The binder covers a stretch of β-strands and flanking loops on a bacterial Peptidase S24/S26A/S26B/S26C domain-containing protein. This surface mixes hydrophobic side chains with exposed backbone groups and several arginines, one on a strand and an adjacent pair in a loop.

Target sequence: MNNTGCSAGTTEPFALRVIGDSMSPEFENGNIIIIDPAVPATHEAYVVIDYGGEILFGQYRVDEGRQWLHYLNPEHESIELLSQFEVKGVVIQRSTGRRKDLKHYNYSANQH

Starting minibinder, 67 residues: SIEYRPTVQRIGDKVILFLLVKVNGEWVYAGVVILYDKNGNVLEIEEEFKSEEEKRVFEEFERKVLQ

Computed backbone of the complex, before any changes:
């Protein structure tokens, strides 16, 4: 679980360091993720949210009208989002710690 | 000119500073991250400045965040 105070000007991308193993193996502890507040959070997008004053990182899922923050590591229970939450942005890149080791995420192509 | 964007992550009373750089219209992680405690003491460094400009931009932001 991570928490953050993000930079002012939340319309632009920002970085977070992943803490813990809740999104393992896709996102390992110490990975750097780039978050874009301008990308809409759709089903299965990787998101950073503010839920009850806590900054959480997970996969946003919608199931029969119910909203979840899903953790990719099955040892961690998913969280049903039953109260107000704010999407801070969607993960667009992951680095494993070196500049040349980047993975890009594109969600719009998967919504047809 | 090269566009840089420093960003900050706050974890409790600790601070992590990052540098992003714009490459072909896209913001990417520039490989610089420093973790600080509540008093501004450096706890961890992963620092790989590729230019004096990167260092200057990062250090200017560092001063603003840690004052």
């Amino acid at each position: 679980m991570n928490n953050t105070g993000c930079s002012a000007g939340t319309t632009e991308p920002f970085a977070l360091r992943v803490i813990g193993d809740s999104m393992s193996p896709e996102f390992e502890n110490g990975n750097i993720i780039i978050i874009d507040p301008a990308v809409p959070a759709t089903h299965e997008a990787y998101v950073v949210i503010d839920y009850g004053g806590e900054i959480l990182f997970g996969q946003y899922r919608v199931d029969e009208g119910r909203q979840w923050l899903h953790y990719l590591n099955p040892e961690h229970e998913s969280i049903e989002l039953l109260s107000q939450f704010e999407v801070k942005g969607v993960v667009i890149q992951r680095s494993t710690g070196r500049r040349k080791d980047l993975k890009h995420y594109n969600y719009s192509a998967n919504q047809h | 000119s090269i566009e840089y964007r420093p960003t900050v992550q706050r974890i409790g009373d600790k601070v992590i500073l990052f540098l992003l750089v714009k490459v072909n219209g896209e913001w990417v992680y520039a490989g610089v991250v420093i973790l600080y405690d509540k008093n501004g003491n450096v706890l961890e460094i992963e620092e790989e400045f590729k230019s004096e400009e990167e260092k200057r931009v990062f250090e200017e932001f560092e001063r603003k965040v840690l004052q």

Every effect described here rests on a model's assessment of a predicted interface, so structures and outcomes alike are computed rather than measured.

At the start, the binder's first strand runs along target residues E12 to I19, with binder R5, T7 and Q9 hydrogen bonding to the target backbone. Binder F18, L20 and Y29, on the second and third strands, cover the hydrophobic area around target I32 and I34. Each round makes one or more substitutions in the incumbent, meaning the best design so far, and is judged against it.

## Round 1: E44L and E54Q

The pair E44L and E54Q is predicted to be affinity-reducing. Binder E44, on the fifth strand, forms a salt bridge with target R17, whereas leucine only grazes that arginine. Binder L20 also loses contact with target I34.

Position 54, in the binder's helix, has no steady contact with the target before or after. The lost charge pair is therefore the likelier cause, although the substitutions are not tested separately. The starting design remains the incumbent.

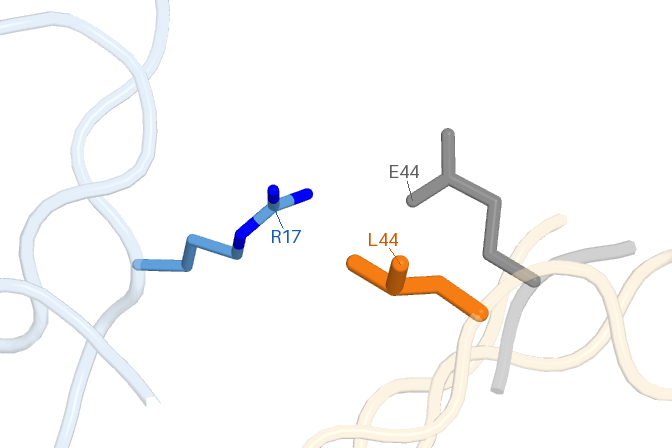
Binder substitution E44L beside target R17, with the old side chain in gray, the new one in orange and the target in blue. Here and below, any dashes link polar atoms that lie close in one sampled model; the discussion ignores those that don't recur across predictions.

## Round 2: V33F

Against the incumbent, V33F is predicted to make a better binder. Valine at this fourth-strand position makes no lasting contact with the target, but phenylalanine reaches target R17. An aromatic ring can lie against an arginine's aliphatic stem or its flat guanidinium group, and this added packing plausibly explains the gain. V33F is carried forward.

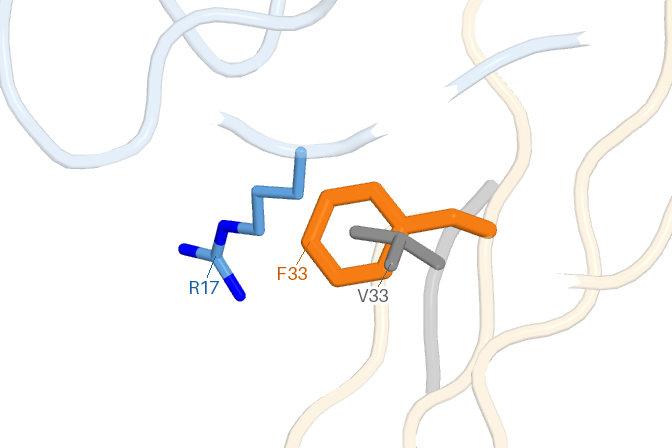
Binder substitution V33F beside target R17.

## Round 3: G31S

In terms of predicted binding, G31S is a large step backward. Binder G31 sits in a loop and has no steady partner on the target. Serine touches target R99 and hydrogen bonds to it, and binder E46 gains a salt bridge with target R17.

However, binder W27 loses its hydrogen bond to target E12, and binder Y29 comes away from target I32. The new interactions may come at the expense of a better fit nearby. Glycine stays.

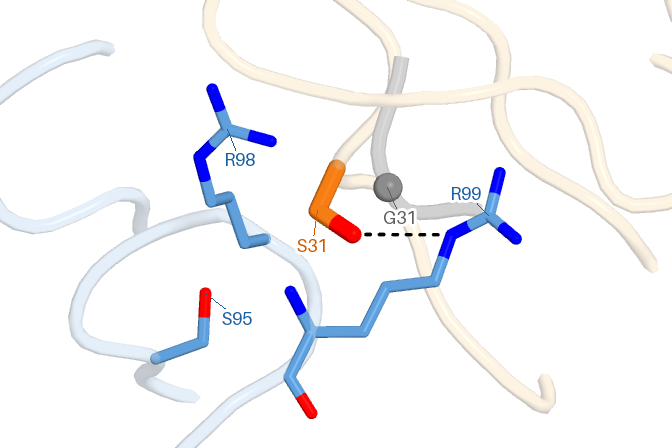
Binder substitution G31S with target S95, R98 and R99.

## Round 4: V23E and L35T

Predicted affinity with V23E and L35T is improved. On the binder's second strand, V23 has no steady target contact, while glutamate forms a salt bridge with target R99. On the fourth strand, L35 is likewise unengaged, and threonine only brushes target R17.

Binder Y29 also settles against target G97 and gains hydrogen bonds involving the backbone at target G97 and R99. The new charge pair may help hold this target loop against the binder, but the credit belongs to the substitutions jointly. Both are carried forward.

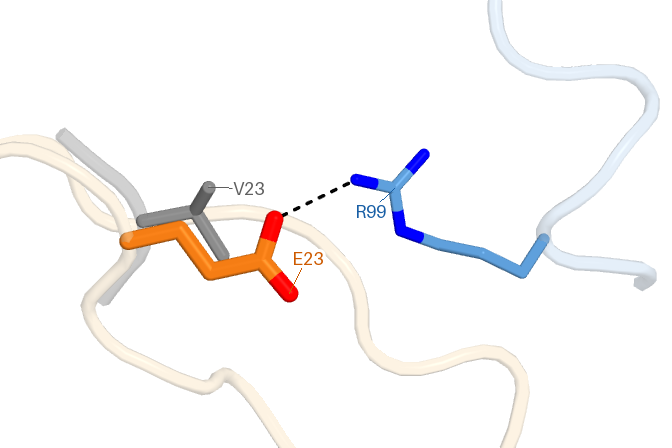
Binder substitution V23E beside target R99.

## Round 5: I34K

The prediction for I34K is affinity-enhancing. This is the binder's own position 34, on its fourth strand, and neither isoleucine nor lysine makes steady contact with the target there. Elsewhere, binder L20 picks up contact with target I34. The effect may be indirect, since the lysine's contacts do not explain it. I34K joins the incumbent.

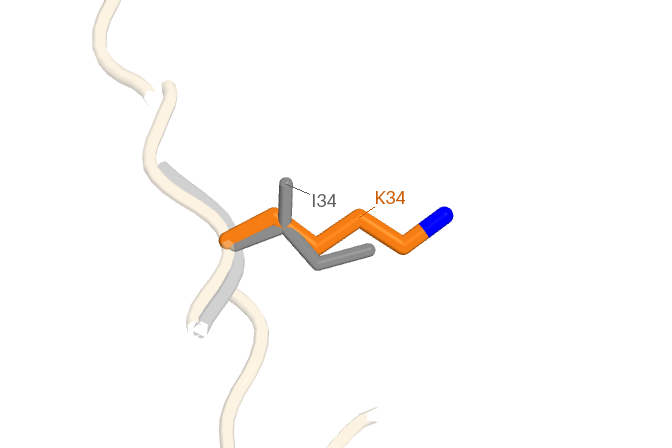
Binder substitution I34K, with no target residue close enough to be drawn.

## Round 6: F33R and E48I

Against the incumbent, F33R with E48I is predicted to leave a much poorer binder. By now binder F33 rests against target R17, I32 and G97. Arginine keeps the contact with target I32 but brings a positive charge close to target R17.

In a binder loop, E48 lies against target R98 and hydrogen bonds to the backbone of target R99, and isoleucine does neither. Charge repulsion and a looser hold on the target loop could both contribute. Neither substitution is kept.

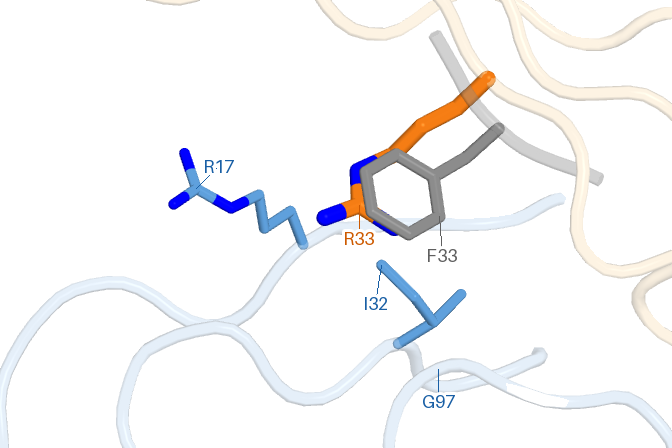
Binder substitution F33R with target R17, I32 and G97.

## Round 7: F33I

For modelled binding, F33I is a major step back from the incumbent. Isoleucine still meets target R17 and I32 but, unlike phenylalanine, does not reach target G97. Neighbouring contacts also rearrange, with binder Y29 leaving target I34 and binder V28 leaving target R99.

This single substitution suggests that being hydrophobic is not enough here, and that the ring's length and flat shape matter. F33 stays.

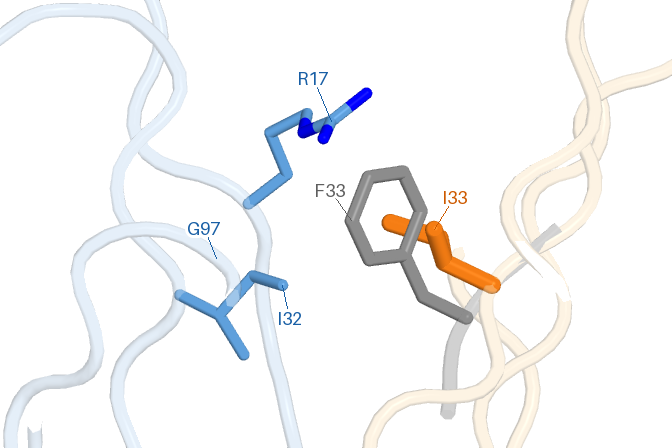
Binder substitution F33I with target R17, I32 and G97.

## Round 8: E48Q

Expected affinity with E48Q is compromised. Glutamine is about the size of glutamate, yet it only skims target G97, R98 and R99, giving up the packing against R98 and the hydrogen bond to the R99 backbone. Binder I16 and L20 also lose contacts.

Because the main chemical difference is charge, the acid probably helps draw this binder loop toward the target's paired arginines. E48 is retained.

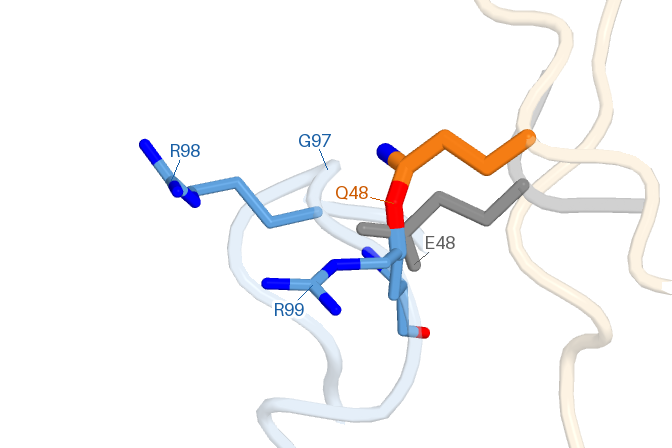
Binder substitution E48Q with target G97, R98 and R99.

## Round 9: F33P and K50E

Together, F33P and K50E are predicted to be strongly affinity-reducing. Binder K50, in a loop, sits near the like charge of target R99, and glutamate turns that encounter into a salt bridge. Proline at binder position 33, however, keeps only glancing contact with target R17 and I32, and binder Y29 loses its hold on target G97.

Proline lacks both the aromatic ring and the backbone NH that a strand uses for pairing, which probably outweighs any benefit from the charge swap. The pair is dropped, and the effect of K50E alone remains unknown.

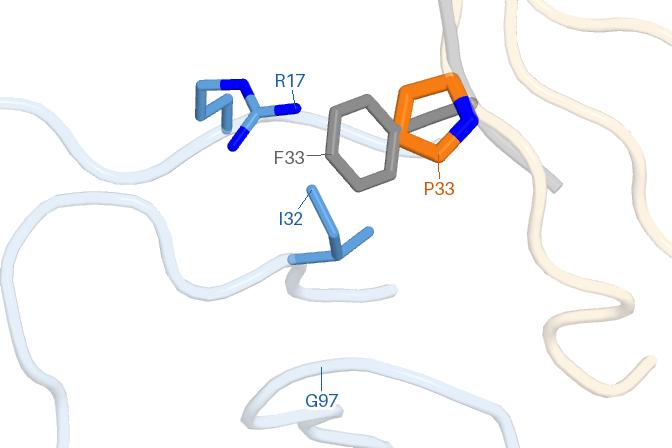
Binder substitution F33P with target R17, I32 and G97.

## Round 10: G31S

Against the present incumbent, G31S is predicted to leave binding about unchanged. Glycine now lightly touches target G97, R98 and R99, while serine lies against target R98 and hydrogen bonds to it. The binder shifts on the target, so that its L20 gains target F14 and A15 while its W27 loses hydrogen bonds to target E12 and Q93.

Gains and losses appear to cancel, and the incumbent stands. The same substitution is very costly in round 3, which shows how much an outcome can depend on the surrounding sequence.

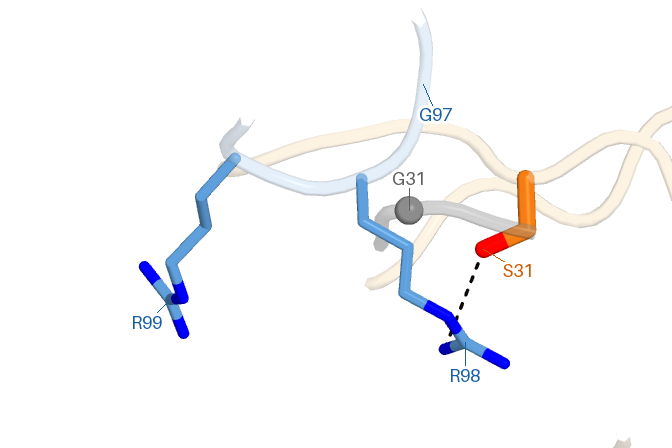
Binder substitution G31S with target G97, R98 and R99.

## Round 11: F18W and A30M

In terms of computed binding, F18W with A30M is a large step backward. Binder F18, on the second strand, nestles among target A15, L16, R17 and I32, and tryptophan loses L16 from that set. In a binder loop, methionine makes fuller contact with target R99 than A30 does, but binder V28 loses its own contact with that arginine.

Both replacements add bulk and may disturb an already close fit, though their shares cannot be separated. Neither is carried forward.

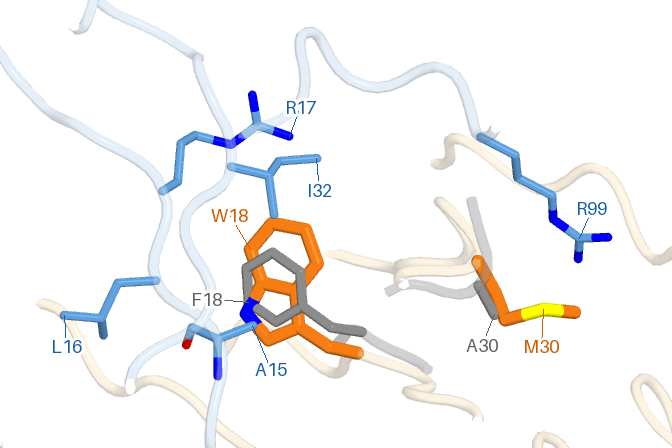
Binder substitutions F18W and A30M with target A15, L16, R17, I32 and R99.

## Round 12: I11A and E48R

Modelled affinity with I11A and E48R is severely compromised. Binder I11, on the first strand, leans on target I19, which the short alanine scarcely reaches. Arginine at binder position 48 gives up the glutamate's hold on target R98 and R99, keeping only a faint touch on the latter. The salt bridge from binder E23 to target R99 disappears too.

A positive charge is likely unwelcome beside this loop, consistent with round 8, and the lost hydrophobic contact may add to the cost. Both substitutions are discarded.

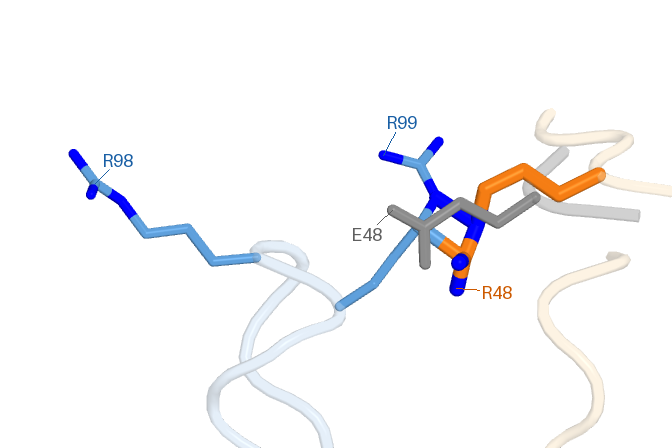
Binder substitution E48R with target R98 and R99.

## Round 13: F18Y and L20I

The prediction for F18Y with L20I is sharply affinity-reducing. On the binder's second strand, tyrosine adds a hydrogen bond to the backbone of target R17 but loses the phenylalanine's contact with target I32. Isoleucine keeps the leucine's partners, target P13 and I34, and adds target F14.

The whole binder shifts, separating its I11 from target I19 and its I16 from target R17. Even conservative changes seem able to unseat this part of the interface, although either one could be responsible. The incumbent is unchanged.

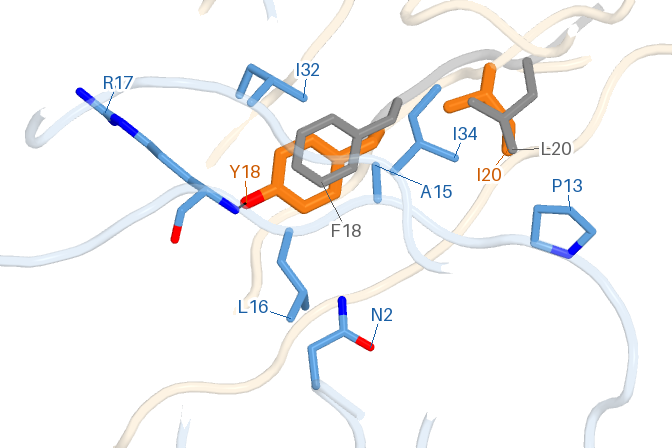
Binder substitutions F18Y and L20I with target residues including P13, A15, L16, R17, I32 and I34.

## Round 14: E26K and E44R

Against the incumbent, E26K with E44R is predicted to give a poorer binder. Binder E26, on the third strand, only grazes target Q93 and H104, and lysine has no steady contact there. At binder position 44, the salt bridge to target R17 gives way to two arginines close together.

That repulsion is the more obvious explanation. It agrees with round 1, although both rounds change a second residue. Both glutamates stay.

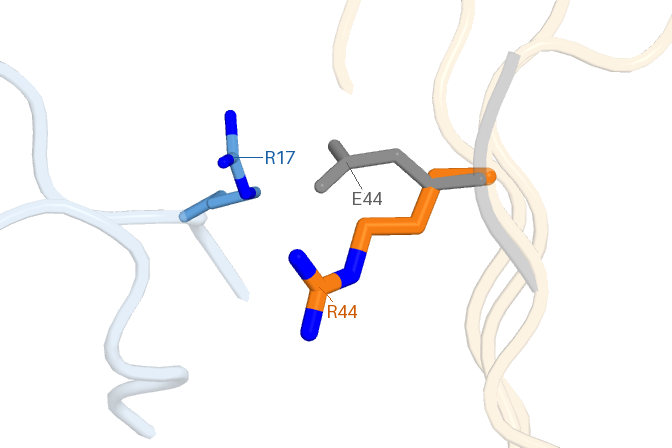
Binder substitution E44R beside target R17.

## Round 15: Q9N

For predicted binding, Q9N is a large setback. Binder Q9, on the first strand, lies along target L16 and R17 and hydrogen bonds to the R17 backbone. Asparagine instead meets target F14 and the backbone of target E12, as the binder moves and its T7 and I11 find new partners.

The amide is the same, but the side chain is one methylene shorter. Glutamine's reach may be what keeps this strand aligned with the target, and Q9 is kept.

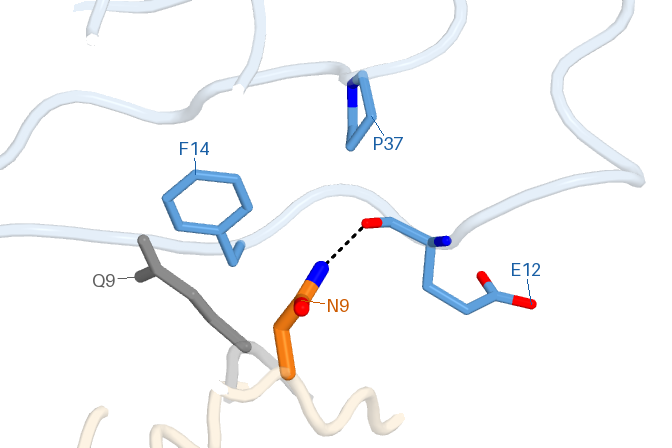
Binder substitution Q9N, with the old binder laid onto the new pose, beside target E12, F14 and P37.

## Round 16: T7Y and W27N

Predicted affinity with T7Y and W27N is heavily compromised. In the incumbent, first-strand T7 touches target F14 and hydrogen bonds to the backbone of target A15. Third-strand W27 covers target P13 and hydrogen bonds with target E12 and, through the backbone, target Q93.

The variant cannot be placed reliably on the target, so its new contacts are unknown. Crowding by tyrosine and loss of the broad tryptophan ring are both possible causes. Neither substitution is kept.

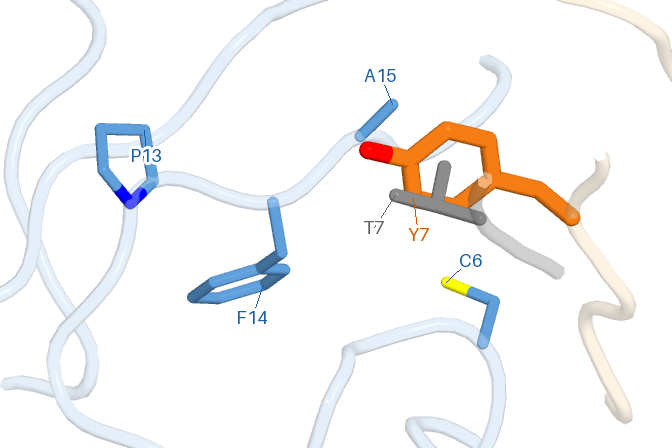
Binder substitution T7Y with target C6, P13, F14 and A15.

## Round 17: E26I and Y29L

The combination of E26I and Y29L is computed to be strongly affinity-reducing. Binder position 26 stays at the fringe of target Q93 and H104 with either side chain. Further along the third strand, binder Y29 spans target I32, I34, S95, G97 and L102, with hydrogen bonds involving the backbone at target Q93, G97 and R99.

Leucine retains only the packing against target I32 and G97. Losing this link between the hydrophobic patch and the loop probably accounts for much of the decline, though Y29L is not tested alone. The incumbent stands.

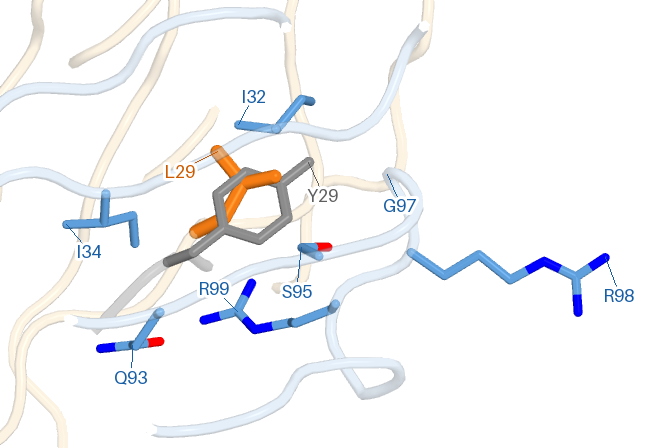
Binder substitution Y29L with target I32, I34, Q93, S95, G97, R98 and R99.

## Round 18: E23N

Against the incumbent, E23N is predicted to leave a far poorer binder. The shorter, neutral asparagine loses the salt bridge to target R99 and finds no steady partner. Binder V28 also leaves target R99, and binder Y29 loses its hydrogen bonds with target G97 and R99.

Those are the hydrogen bonds that arrive with the glutamate in round 4, which supports the inference that binder E23 helps position the target loop. E23 is retained.

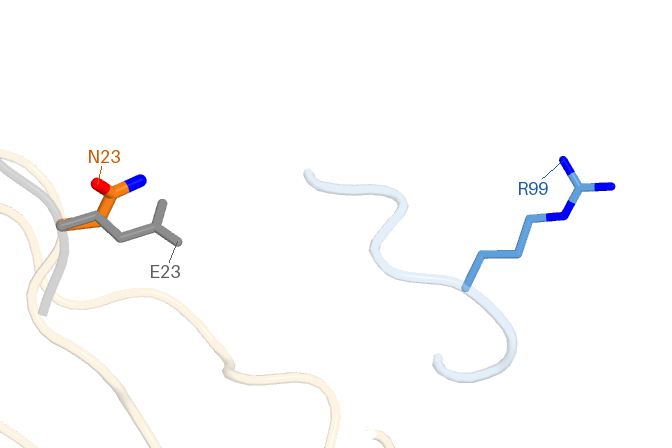
Binder substitution E23N beside target R99.

## The resulting design

The best design overall is the incumbent from round 5, which carries V23E, V33F, I34K and L35T. It is predicted to bind far better than the start, and its interface is modelled with confidence.

Final sequence: SIEYRPTVQRIGDKVILFLLVKENGEWVYAGVFKTYDKNGNVLEIEEEFKSEEEKRVFEEFERKVLQ

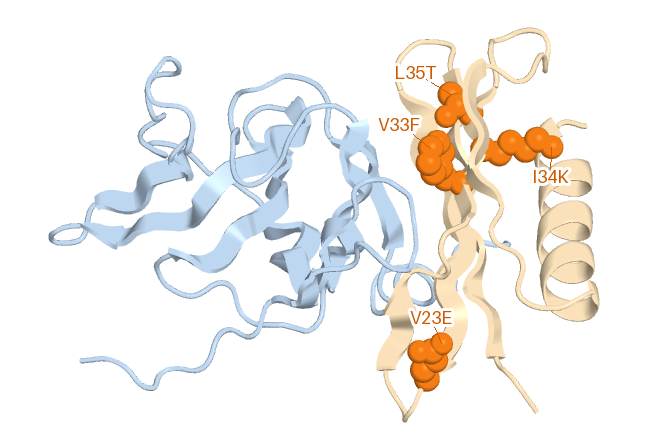
The whole final complex, with the target in pale blue, the binder in pale orange and the side chains that differ from the start as orange spheres.

The predictions favor a binder that lays closely fitted aromatic rings around target I32: phenylalanine at binder positions 18 and 33, and tyrosine at 29. They also favor glutamates facing the target's arginines, with binder E23 at target R99, binder E48 at target R98 and R99, and binder E44 at target R17. Binder Q9 appears to align the first strand, supported by the hydrogen bonds of binder T7 and the packing of binder I11, L20 and W27. Lysine is favored at binder position 34 for reasons the contacts leave unclear.

Among the contact positions, the evidence is cleanest for binder 9, 23, 33 and 48, each of which is changed alone, while the others rest on paired substitutions. The predictions argue against placing positive charge at binder positions 33, 44 or 48, neutralizing the glutamates that face arginines, shortening Q9, or reshaping the aromatic side chains. An added hydrogen bond or salt bridge is not enough to improve predicted binding when the packing around it gives way.